Client: My target is the Bacillales UPF0102 protein SAMN05518846_102104: MSQQRRALGQAGEQAAEIFLRQKGYKILGRNVRTRRGEIDLIASIGETLVFVEVRTRSSGRHGTAAESITWRKQQKLRELAMDYLQSSAGFVPAFRFDVIAIQGQGMSGIDMEASIEHIEHAF

My starting antibody Fv is: VH: EVQLLESGGGLVQPGGSLRLSCAASGFTFSDDAMSWVRQAPGKGLEWVSSISRNGSSTYYADSVKGRFTISRDNSKNTLYLQMNSLRAEDTAVYYCARLFYYYNGVITYKPVWGQGTTVTVSS VL: QAVLTQPASLSASPGASASLTCTLRSGINVGLYSIYWYQQKPGSPPQYLLRYFSDSDKQQGSGVPSRFSGSKDASANAGILLISGLQSEDEADYYCMIYHDNNAVFGGGTKLTVL

Computed backbone of the complex, before any changes:
């Protein structure tokens, strides 16, 4: 179960990255380590730095992968973003938090793009 | 009152070196990224270099990479630009600038510029 | 190819309007960037005028008169600084700036003459 969940998460992050590139985003980092944790994806579009949380679910689960991030998780992501921003040079004129929710059918042969929801300004 | 005051400009021969300083007051210097911007006589503004709030990241224009080094001393509220291998085209007024501003953890665009210090590179 | 292009000079009469353009390089979409405008008079550092991203996301600089405004022309891929009711004190150099590729990028500047 843990190996399948890890493989599903990696496939989901790859699909999210491809989806964002197709929408014109530049991927700046994946699984970015800060002092206090890890950010799934960091991307940019124009002047905006985008911190991306990727959520994946296998088929057969109740509800959608688009369910809201808990307030506690939101605060954690804000802390991680501030850790990242403290080491930044140059301009960071705008940033936001996005969620990419992916509903998968398993690990191989899945079309992740068909089940992707992108929530801009998620929190 | 937020102020930036540059010093260290002067006349220098091609190939020479010069160190610019910028004294900051009226704000928490260690909270903000800082930049150098220059203006050659009769020409436009050119961004030269930026440094992150804690000094961990630095960025340079291609025209100065390998010759100029930006640094800061947060205990002295001072920004520096070490300029080596100076060329005639480095002749300019050099401005110290905080081009965007962190206020209570929120990014705000409220730029502050110094009065500038003049560097003349002439044989 | 320059990232930002501004006409070198522009003249207009007192009381008229001036429209200063800042064109982004092909491949850099003006809709994705705040356009920052600065005024500079001889012997002085640049003075921040305003930022325009959209009608709902813009900022007037402190003390900057409302006759200065920003907009965009998407078909020209350009930011626009409009100065209405021109006054002699508006004679200055005007620079646009964007944040692109981790740095500030300035246009070449436009010298505005009021005659």
């Amino acid at each position: 179960m843990s190996q399948q969940r890890r493989a599903l998460g990696q496939a989901g992050e790859q699909a999210a990255e491809i989806f964002l590139r197709q929408k014109g985003y530049k991927i700046l980092g994946r699984n970015v380590r800060t002092r206090r944790g890890e950010i799934d994806l960091i991307a940019s579009i124009g002047e905006t730095l985008v911190f991306v949380e990727v959520r994946t679910r296998s088929s057969g689960r109740h509800g959608t992968a688009a369910e809201s991030i808990t307030w506690r998780k939101q605060q954690k992501l804000r802390e991680l973003a501030m850790d990242y921003l403290q080491s930044s040079a140059g301009f960071v004129p705008a940033f936001r938090f996005d969620v990419i929710a992916i509903q998968g059918q398993g690990m191989s042969g899945i079309d992740m793009e068909a089940s992707i929801e992108h929530i801009e300004h998620a929190f | 009152e937020v102020q930036l005051l540059e010093s260290g400009g002067g006349l220098v021969q091609p190939g020479g070196s010069l160190r610019l300083s910028c004294a900051a007051s009226g704000f928490t210097f260690s909270d903000d990224a800082m930049s150098w911007v220059r203006q050659a006589p009769g020409k436009g503004l050119e961004w030269v270099s930026s440094i992150s709030r804690n000094g961990s990241s630095t960025y340079y224009a291609d025209s100065v990479k390998g010759r100029f080094t930006i640094s800061r001393d947060n205990s002295k509220n001072t920004l520096y630009l070490q300029m080596n291998s100076l060329r005639a085209e480095d002749t300019a007024v050099y401005y110290c600038a905080r081009l965007f501003y962190y206020y209570n953890g929120v990014i705000t665009y409220k730029p502050v510029w110094g009065q500038g210090t003049t560097v003349t590179v002439s044989s | 190819q320059a990232v930002l292009t501004q006409p070198a000079s522009l003249s207009a009469s007192p009381g008229a309007s001036a429209s200063l353009t800042c064109t982004l390089r092909s491949g850099i979409n003006v809709g994705l960037y705040s356009i920052y405008w600065y005024q500079q008079k001889p012997g002085s550092p640049p003075q921040y005028l305003l930022r325009y991203f959209s009608d709902s996301d813009k900022q007037q600089g402190s003390g900057v008169p409302s006759r200065f405004s920003g907009s965009k022309d998407a078909s020209a891929n350009a930011g626009i600084l409009l100065i209405s009711g021109l006054q002699s004190e508006d004679e200055a150099d005007y620079y646009c700036m964007i944040y692109h590729d981790n740095n500030a990028v300035f246009g070449g500047g436009t010298k505005l003459t009021v005659l």

Where do they meet?

Consultant: Numbering runs sequentially along each chain; antibody residues carry VH or VL, and the rest are the target's. The structures and outcomes are all computed, with nothing measured in a lab.

VH Phe100, VH Ile107 and VL Tyr99 cover a largely hydrophobic stretch from Phe91 to Phe95. In CDR-L1, VL Leu32, VL Tyr33 and VL Ser34 hold a second patch, Ile45 to Glu47.

Client: VH Tyr102 grazes Leu85, and VL Tyr33 lies against Gly46 and Glu47. Does VH Y102M with VL Y33L favour binding or disfavour it?

Consultant: The prediction disfavours it, so the start remains the parent, our best design so far. VH Met102 only brushes Mc82's side of the site, at Met82. VL Leu33 keeps the tyrosine's partners, but VL Leu32 loses Gly46, suggesting that the ring helps seat CDR-L1.

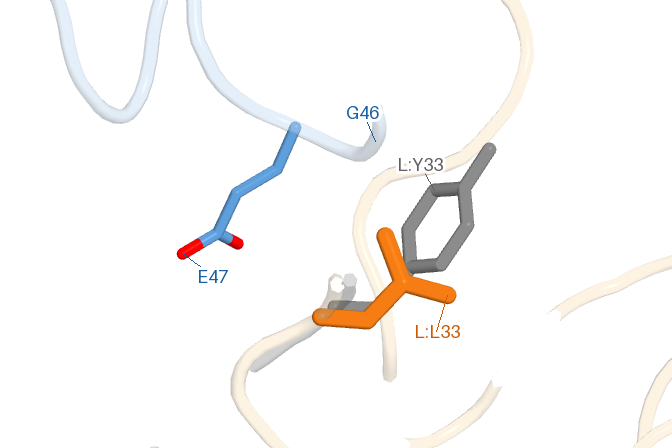
VL Y33L is shown with the old side chain gray, the new one orange, and target Gly46 and Glu47 blue. Dashes in these pictures mark polar contacts in a single prediction; a bond that most other predictions lack is treated as absent in the text.

Client: VH Asn54 skims Gln86 and Ser87, while VH Phe100 covers Phe91 through Pro93. How does VH N54P/F100R compare with the parent?

Consultant: It is predicted to bind about equally, and the parent stays. VH Arg100 gives up Pro93 but hydrogen-bonds to the Gly90 backbone, perhaps an even trade.

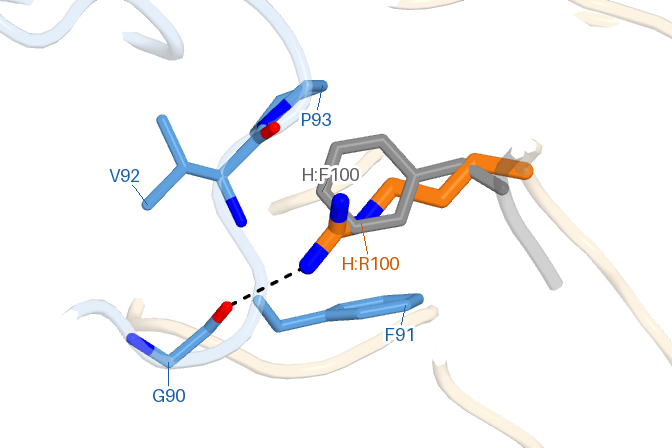
VH F100R is shown with target Gly90 through Pro93.

Client: VH Leu99 has no stable contact, and VL Phe53 just reaches Glu47. If built, would VH L99I with VL F53Y beat the parent?

Consultant: Probably not; they are predicted to be even, so neither change is kept. VH Ile99 and VL Tyr53 remain peripheral, which probably explains why these conservative swaps matter little.

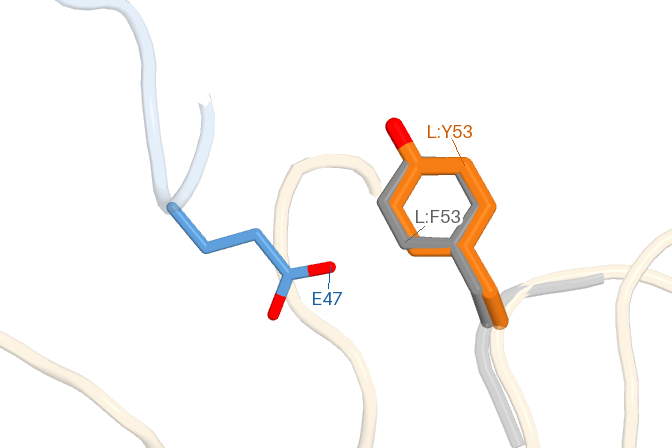
VL F53Y is shown beside target Glu47.

Client: What is the net effect of VH F100Y/Y102L, replacing the CDR-H3 rings that cover Phe91 through Pro93 and graze Leu85?

Consultant: A predicted gain in binding, and this becomes the parent. VH Tyr100 still contacts Phe91 and Val92, and adds a hydrogen bond to the Val92 backbone. VH Leu102 nestles against Phe95. Either the bond or the hydrophobic contact could be responsible.

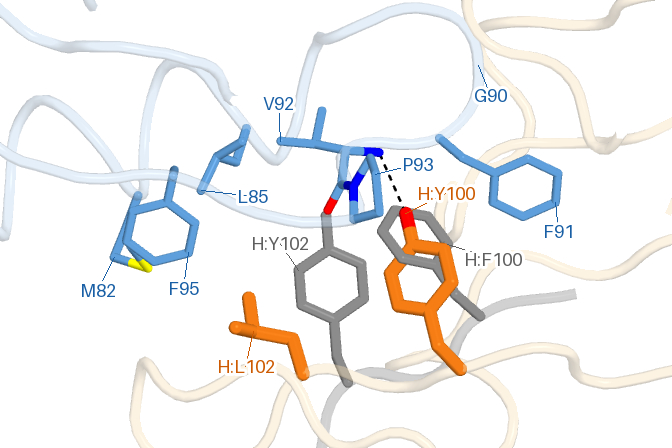
VH F100Y/Y102L is shown with target Leu85, Phe91, Val92 and Phe95.

Client: VL Leu32, VL Tyr33 and VL Ser34 grip Ile45 through Glu47, and VL Tyr36 skims Pro93. Does VL L32T/Y33M/S34H/Y36M impair binding?

Consultant: Yes, predicted binding is severely impaired, and the parent stands. The antibody cannot be placed reliably, so its new contacts are unknown. Disturbing the hydrogen bonds to Glu47 is one possible cause.

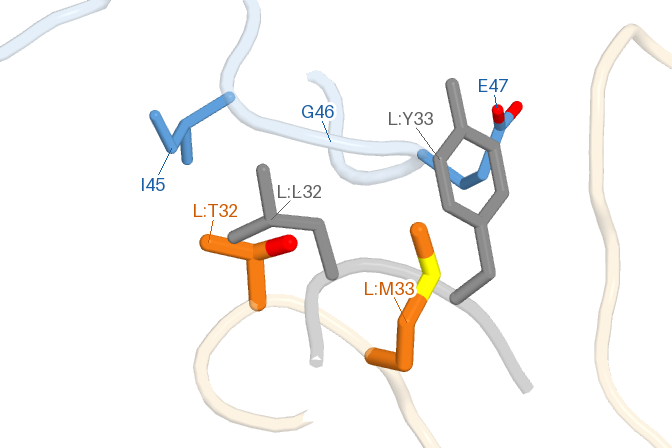
VL L32T/Y33M is shown with target Ile45, Gly46 and Glu47.

Client: Does VH Y100S with VL Y36T favour binding or disfavour it? The first tyrosine holds Phe91 and Val92; the second brushes Pro93.

Consultant: Neither, the prediction suggests, so the parent stays. VH Ser100 keeps only Phe91, and VH Tyr109 loses its bond to the Pro93 backbone. However, VH Asn54 gains a backbone bond with Gln86 and contact with Ser87, which may compensate.

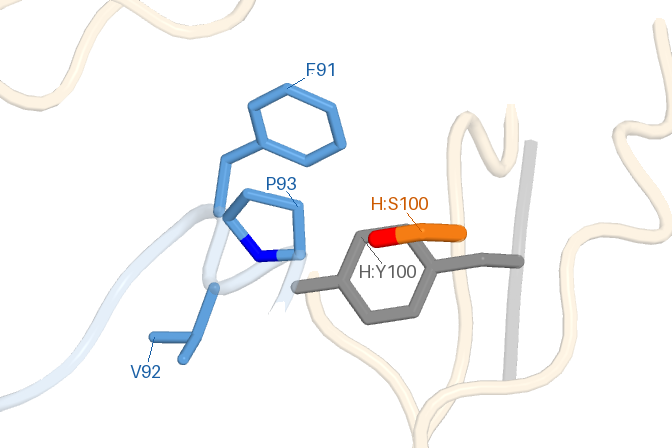
VH Y100S is shown with target Phe91, Val92 and Pro93.

Client: How does VH R53G/Y100K with VL N102I/A104V compare? VH Arg53 grazes Gln86, and VH Tyr100 holds Phe91 and Val92. VL Asn102 shares a backbone hydrogen bond with Phe91, which VL Ala104 just reaches.

Consultant: It is predicted to bind more weakly and is dropped. VH Lys100 bonds to Val92 but trades Phe91 for Pro93. VL Ile102 contacts Phe91 without the backbone bond, and VH Tyr109 loses its bond to Pro93. Those missing bonds may contribute.

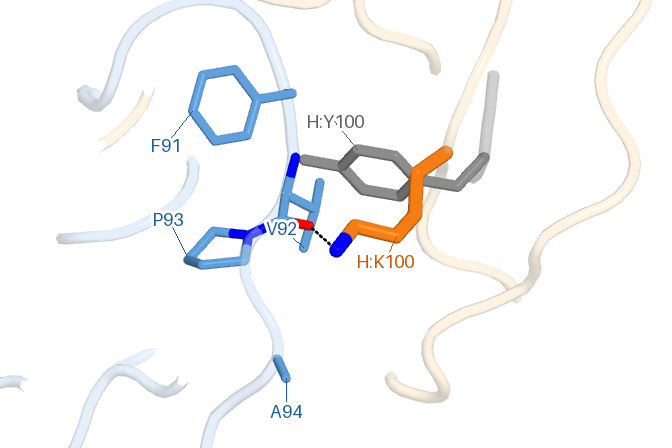
VH Y100K is shown with target Phe91 through Ala94.

Client: VH Ile107 rests on Pro93 through Phe95, and VL Tyr33 on Gly46 and Glu47. Would VH I107Y with VL Y33N beat the parent?

Consultant: Probably not; it is predicted to fall far short and is set aside. No dependable pose emerges to explain why, though changing side-chain size at both patches may unsettle both.

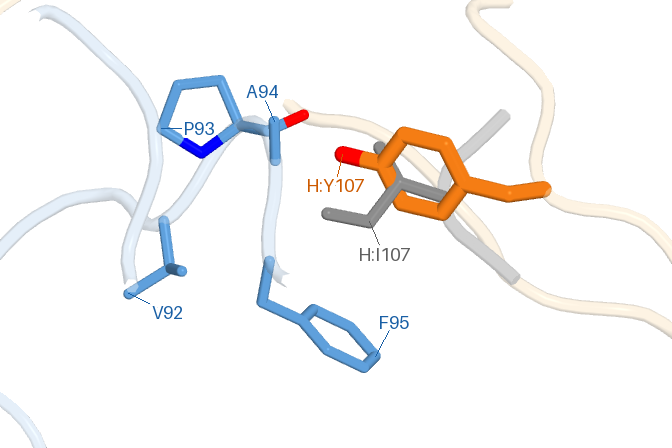
VH I107Y is overlaid on the parent's pose beside target Val92 through Phe95.

Client: What is the net effect of VH S56G/Y100P with VL F53K/N102T? VH Ser56 skims Gln86 and Ser87, and VL Phe53 skims Glu47. VH Tyr100 and VL Asn102 bond to Val92 and Phe91, respectively.

Consultant: A large predicted loss, so the parent stays. VL Lys53 forms a salt bridge with Glu47, but the pose shifts, both bonds disappear, and VH Ile107 leaves Pro93 through Phe95. Proline restricts the backbone and may reshape CDR-H3.

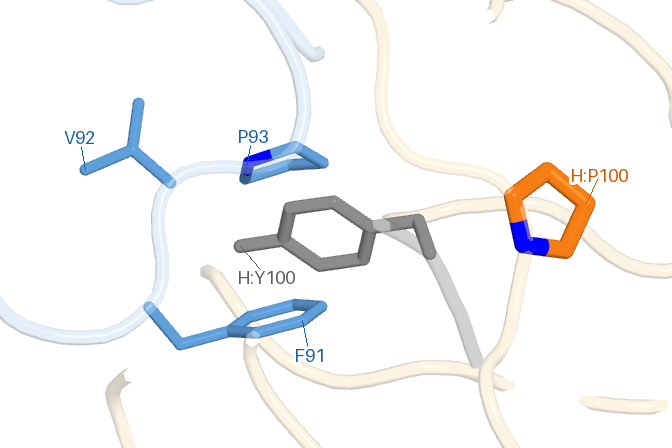
VH Y100P is shown with target Phe91, Val92 and Pro93.

Client: VL Ser34 hydrogen-bonds to Glu47, and VL Tyr99 sits against Phe91 and Pro93. Does VL S34E/Y99L impair binding?

Consultant: Yes, greatly in the prediction, and it is discarded. The pose is too uncertain to read contacts from. Glutamate might repel Glu47, and leucine might cover the two target rings less well.

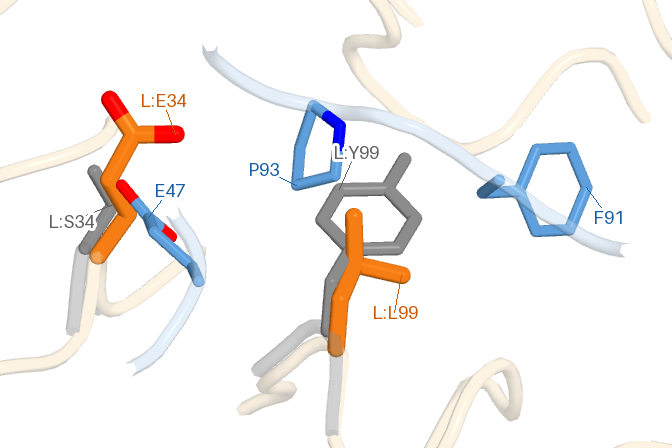
VL S34E/Y99L is overlaid on the parent's pose beside target Glu47, Phe91 and Pro93.

Client: Does VH I107Y/Y109F with VL L32D/N102G favour binding or disfavour it? VH Ile107 covers Pro93 through Phe95, and VL Leu32 covers Ile45 and Gly46. VH Tyr109 bonds to Pro93, and VL Asn102 to Phe91.

Consultant: It strongly disfavours predicted binding and is not kept. VH Tyr107 retains the isoleucine's partners and bonds to Val92, but VH Phe109, lacking the hydroxyl, leaves Pro93. VL Asp32 loses Gly46 and brings negative charge near Glu47, while VL Gly102 loses the Phe91 bond. These costs plausibly outweigh the added contact.

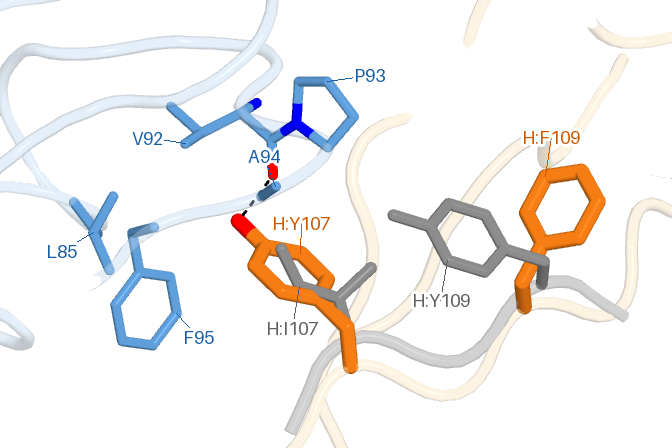
VH I107Y/Y109F is shown with target Leu85 and Val92 through Phe95.

Client: How does VH S56G/Y100P/I107Y with VL N102G compare? VH Ser56 brushes Gln86 and Ser87, and the other three residues line Phe91 through Phe95.

Consultant: It is expected to bind far more weakly, leaving the parent in place. None of the new VH residues holds a stable contact, VL Gly102 merely grazes Phe91, and VH Tyr109 loses its Pro93 bond. A distorted CDR-H3 is again plausible.

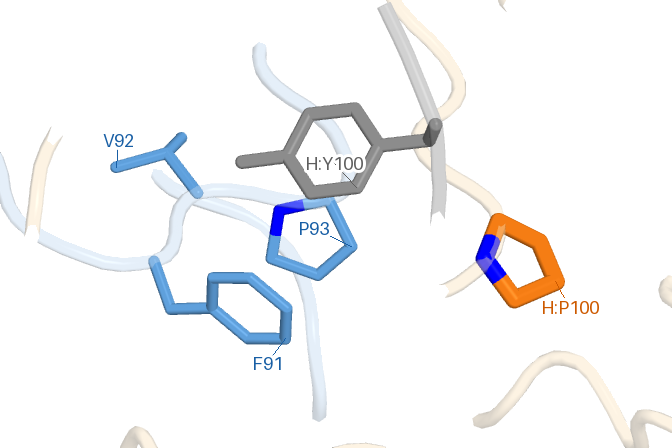
VH Y100P is shown beside target Phe91 through Pro93.

Client: In CDR-H2, VH Ser50 contacts Phe91, VH Asn54 bonds to the Gln86 backbone, VH Ser56 skims Gln86 and Ser87, and VH Tyr59 meets Ala89. Would VH S50Y/N54T/S56H/Y59L beat the parent?

Consultant: Most likely, yes; predicted binding improves, making this the new parent. VH Tyr50 and VH Leu59 both press against Gly90 and Phe91, and the tyrosine bonds to the Gly90 backbone. VH Thr54 and VH His56 make no lasting contact. Enclosing Phe91 more fully probably helps, though no change is isolated.

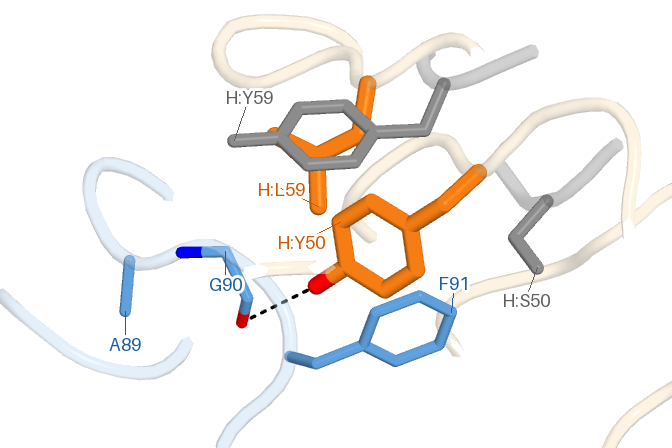
VH S50Y/Y59L is shown with target Ala89, Gly90 and Phe91.

Client: VH Ser57 touches Ala89 and bonds to its backbone; VL Tyr33 lies on Gly46 and Glu47. What is the net effect of VH S57Y with VL Y33V?

Consultant: A large loss in predicted binding, so the parent stays. Without a trustworthy pose, I can only infer that tyrosine crowds Ala89 or that valine leaves the second patch poorly covered.

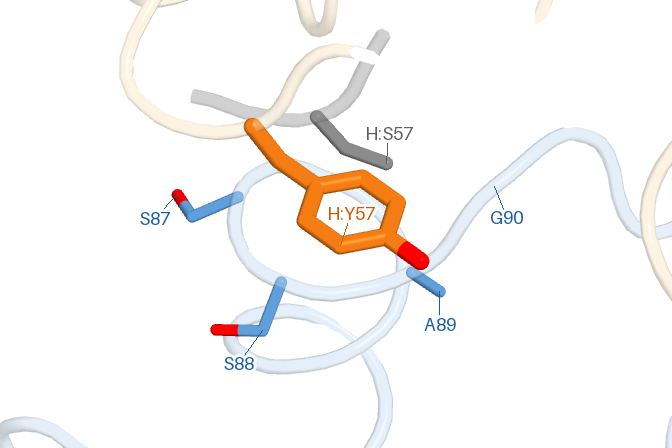
VH S57Y is shown with target Ser87 through Gly90.

Client: Does VH Y50A/Y100R with VL N102D/N103S impair binding? Both tyrosines contact Phe91 and bond to the neighbouring backbone, while both asparagines only brush it.

Consultant: Yes, predicted binding is impaired, and the changes are dropped. VH Ala50 scarcely reaches Ala89, and VH Leu59 slips from Gly90 and Phe91 to Ala89. VH Arg100 keeps Phe91 and bonds to Gly90 but loses Val92 and Pro93. Looser packing around this loop is the likely cost.

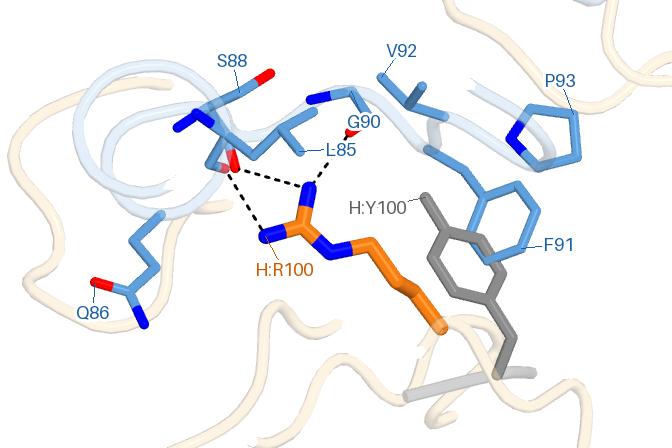
VH Y100R is shown with target residues including Gly90 through Pro93.

Client: Which design is best overall?

Consultant: The one combining VH F100Y/Y102L with VH S50Y/N54T/S56H/Y59L. Its interface is confidently modelled, and it is predicted to bind far better than the start: VH: EVQLLESGGGLVQPGGSLRLSCAASGFTFSDDAMSWVRQAPGKGLEWVSYISRTGHSTLYADSVKGRFTISRDNSKNTLYLQMNSLRAEDTAVYYCARLYYLYNGVITYKPVWGQGTTVTVSS VL: QAVLTQPASLSASPGASASLTCTLRSGINVGLYSIYWYQQKPGSPPQYLLRYFSDSDKQQGSGVPSRFSGSKDASANAGILLISGLQSEDEADYYCMIYHDNNAVFGGGTKLTVL

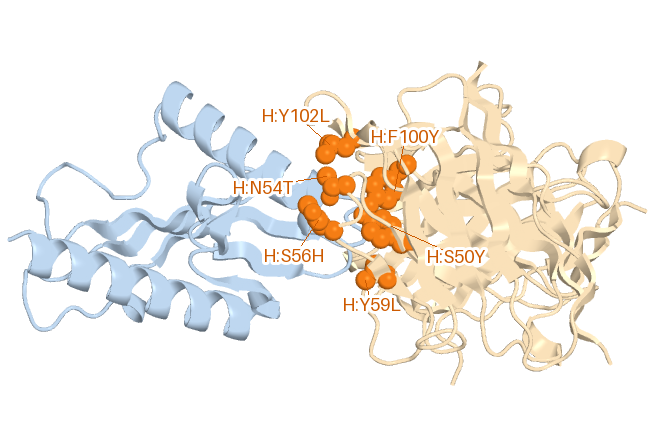
The final complex shows the target in pale blue, the binder in pale orange, and side chains differing from the start as orange spheres.

Client: What does this target want from a binder?

Consultant: The predictions favour hydrophobic cover from Ala89 to Phe95, plus hydrogen bonds to that stretch's backbone. VH Tyr50 and VH Tyr100 supply both, although one design tolerates serine at VH position 100. VH Trp47, VH Leu59, VL Tyr99 and VL Ala104 also surround Phe91, and small, polar VH Ser57 suits Ala89. Aliphatic VH Ile107 covers Pro93 through Phe95, while VH Leu102 now meets Met82 and Leu85 on the helix. At the second patch, they favour hydrophobic VL Leu32, aromatic VL Tyr33 and hydrogen-bonding VL Ser34.

Since changes always come in groups, individual blame is uncertain. Still, the predictions argue against proline at VH position 100, tyrosine at VH positions 57 or 107, replacing VL Tyr33, and acidic side chains near Glu47.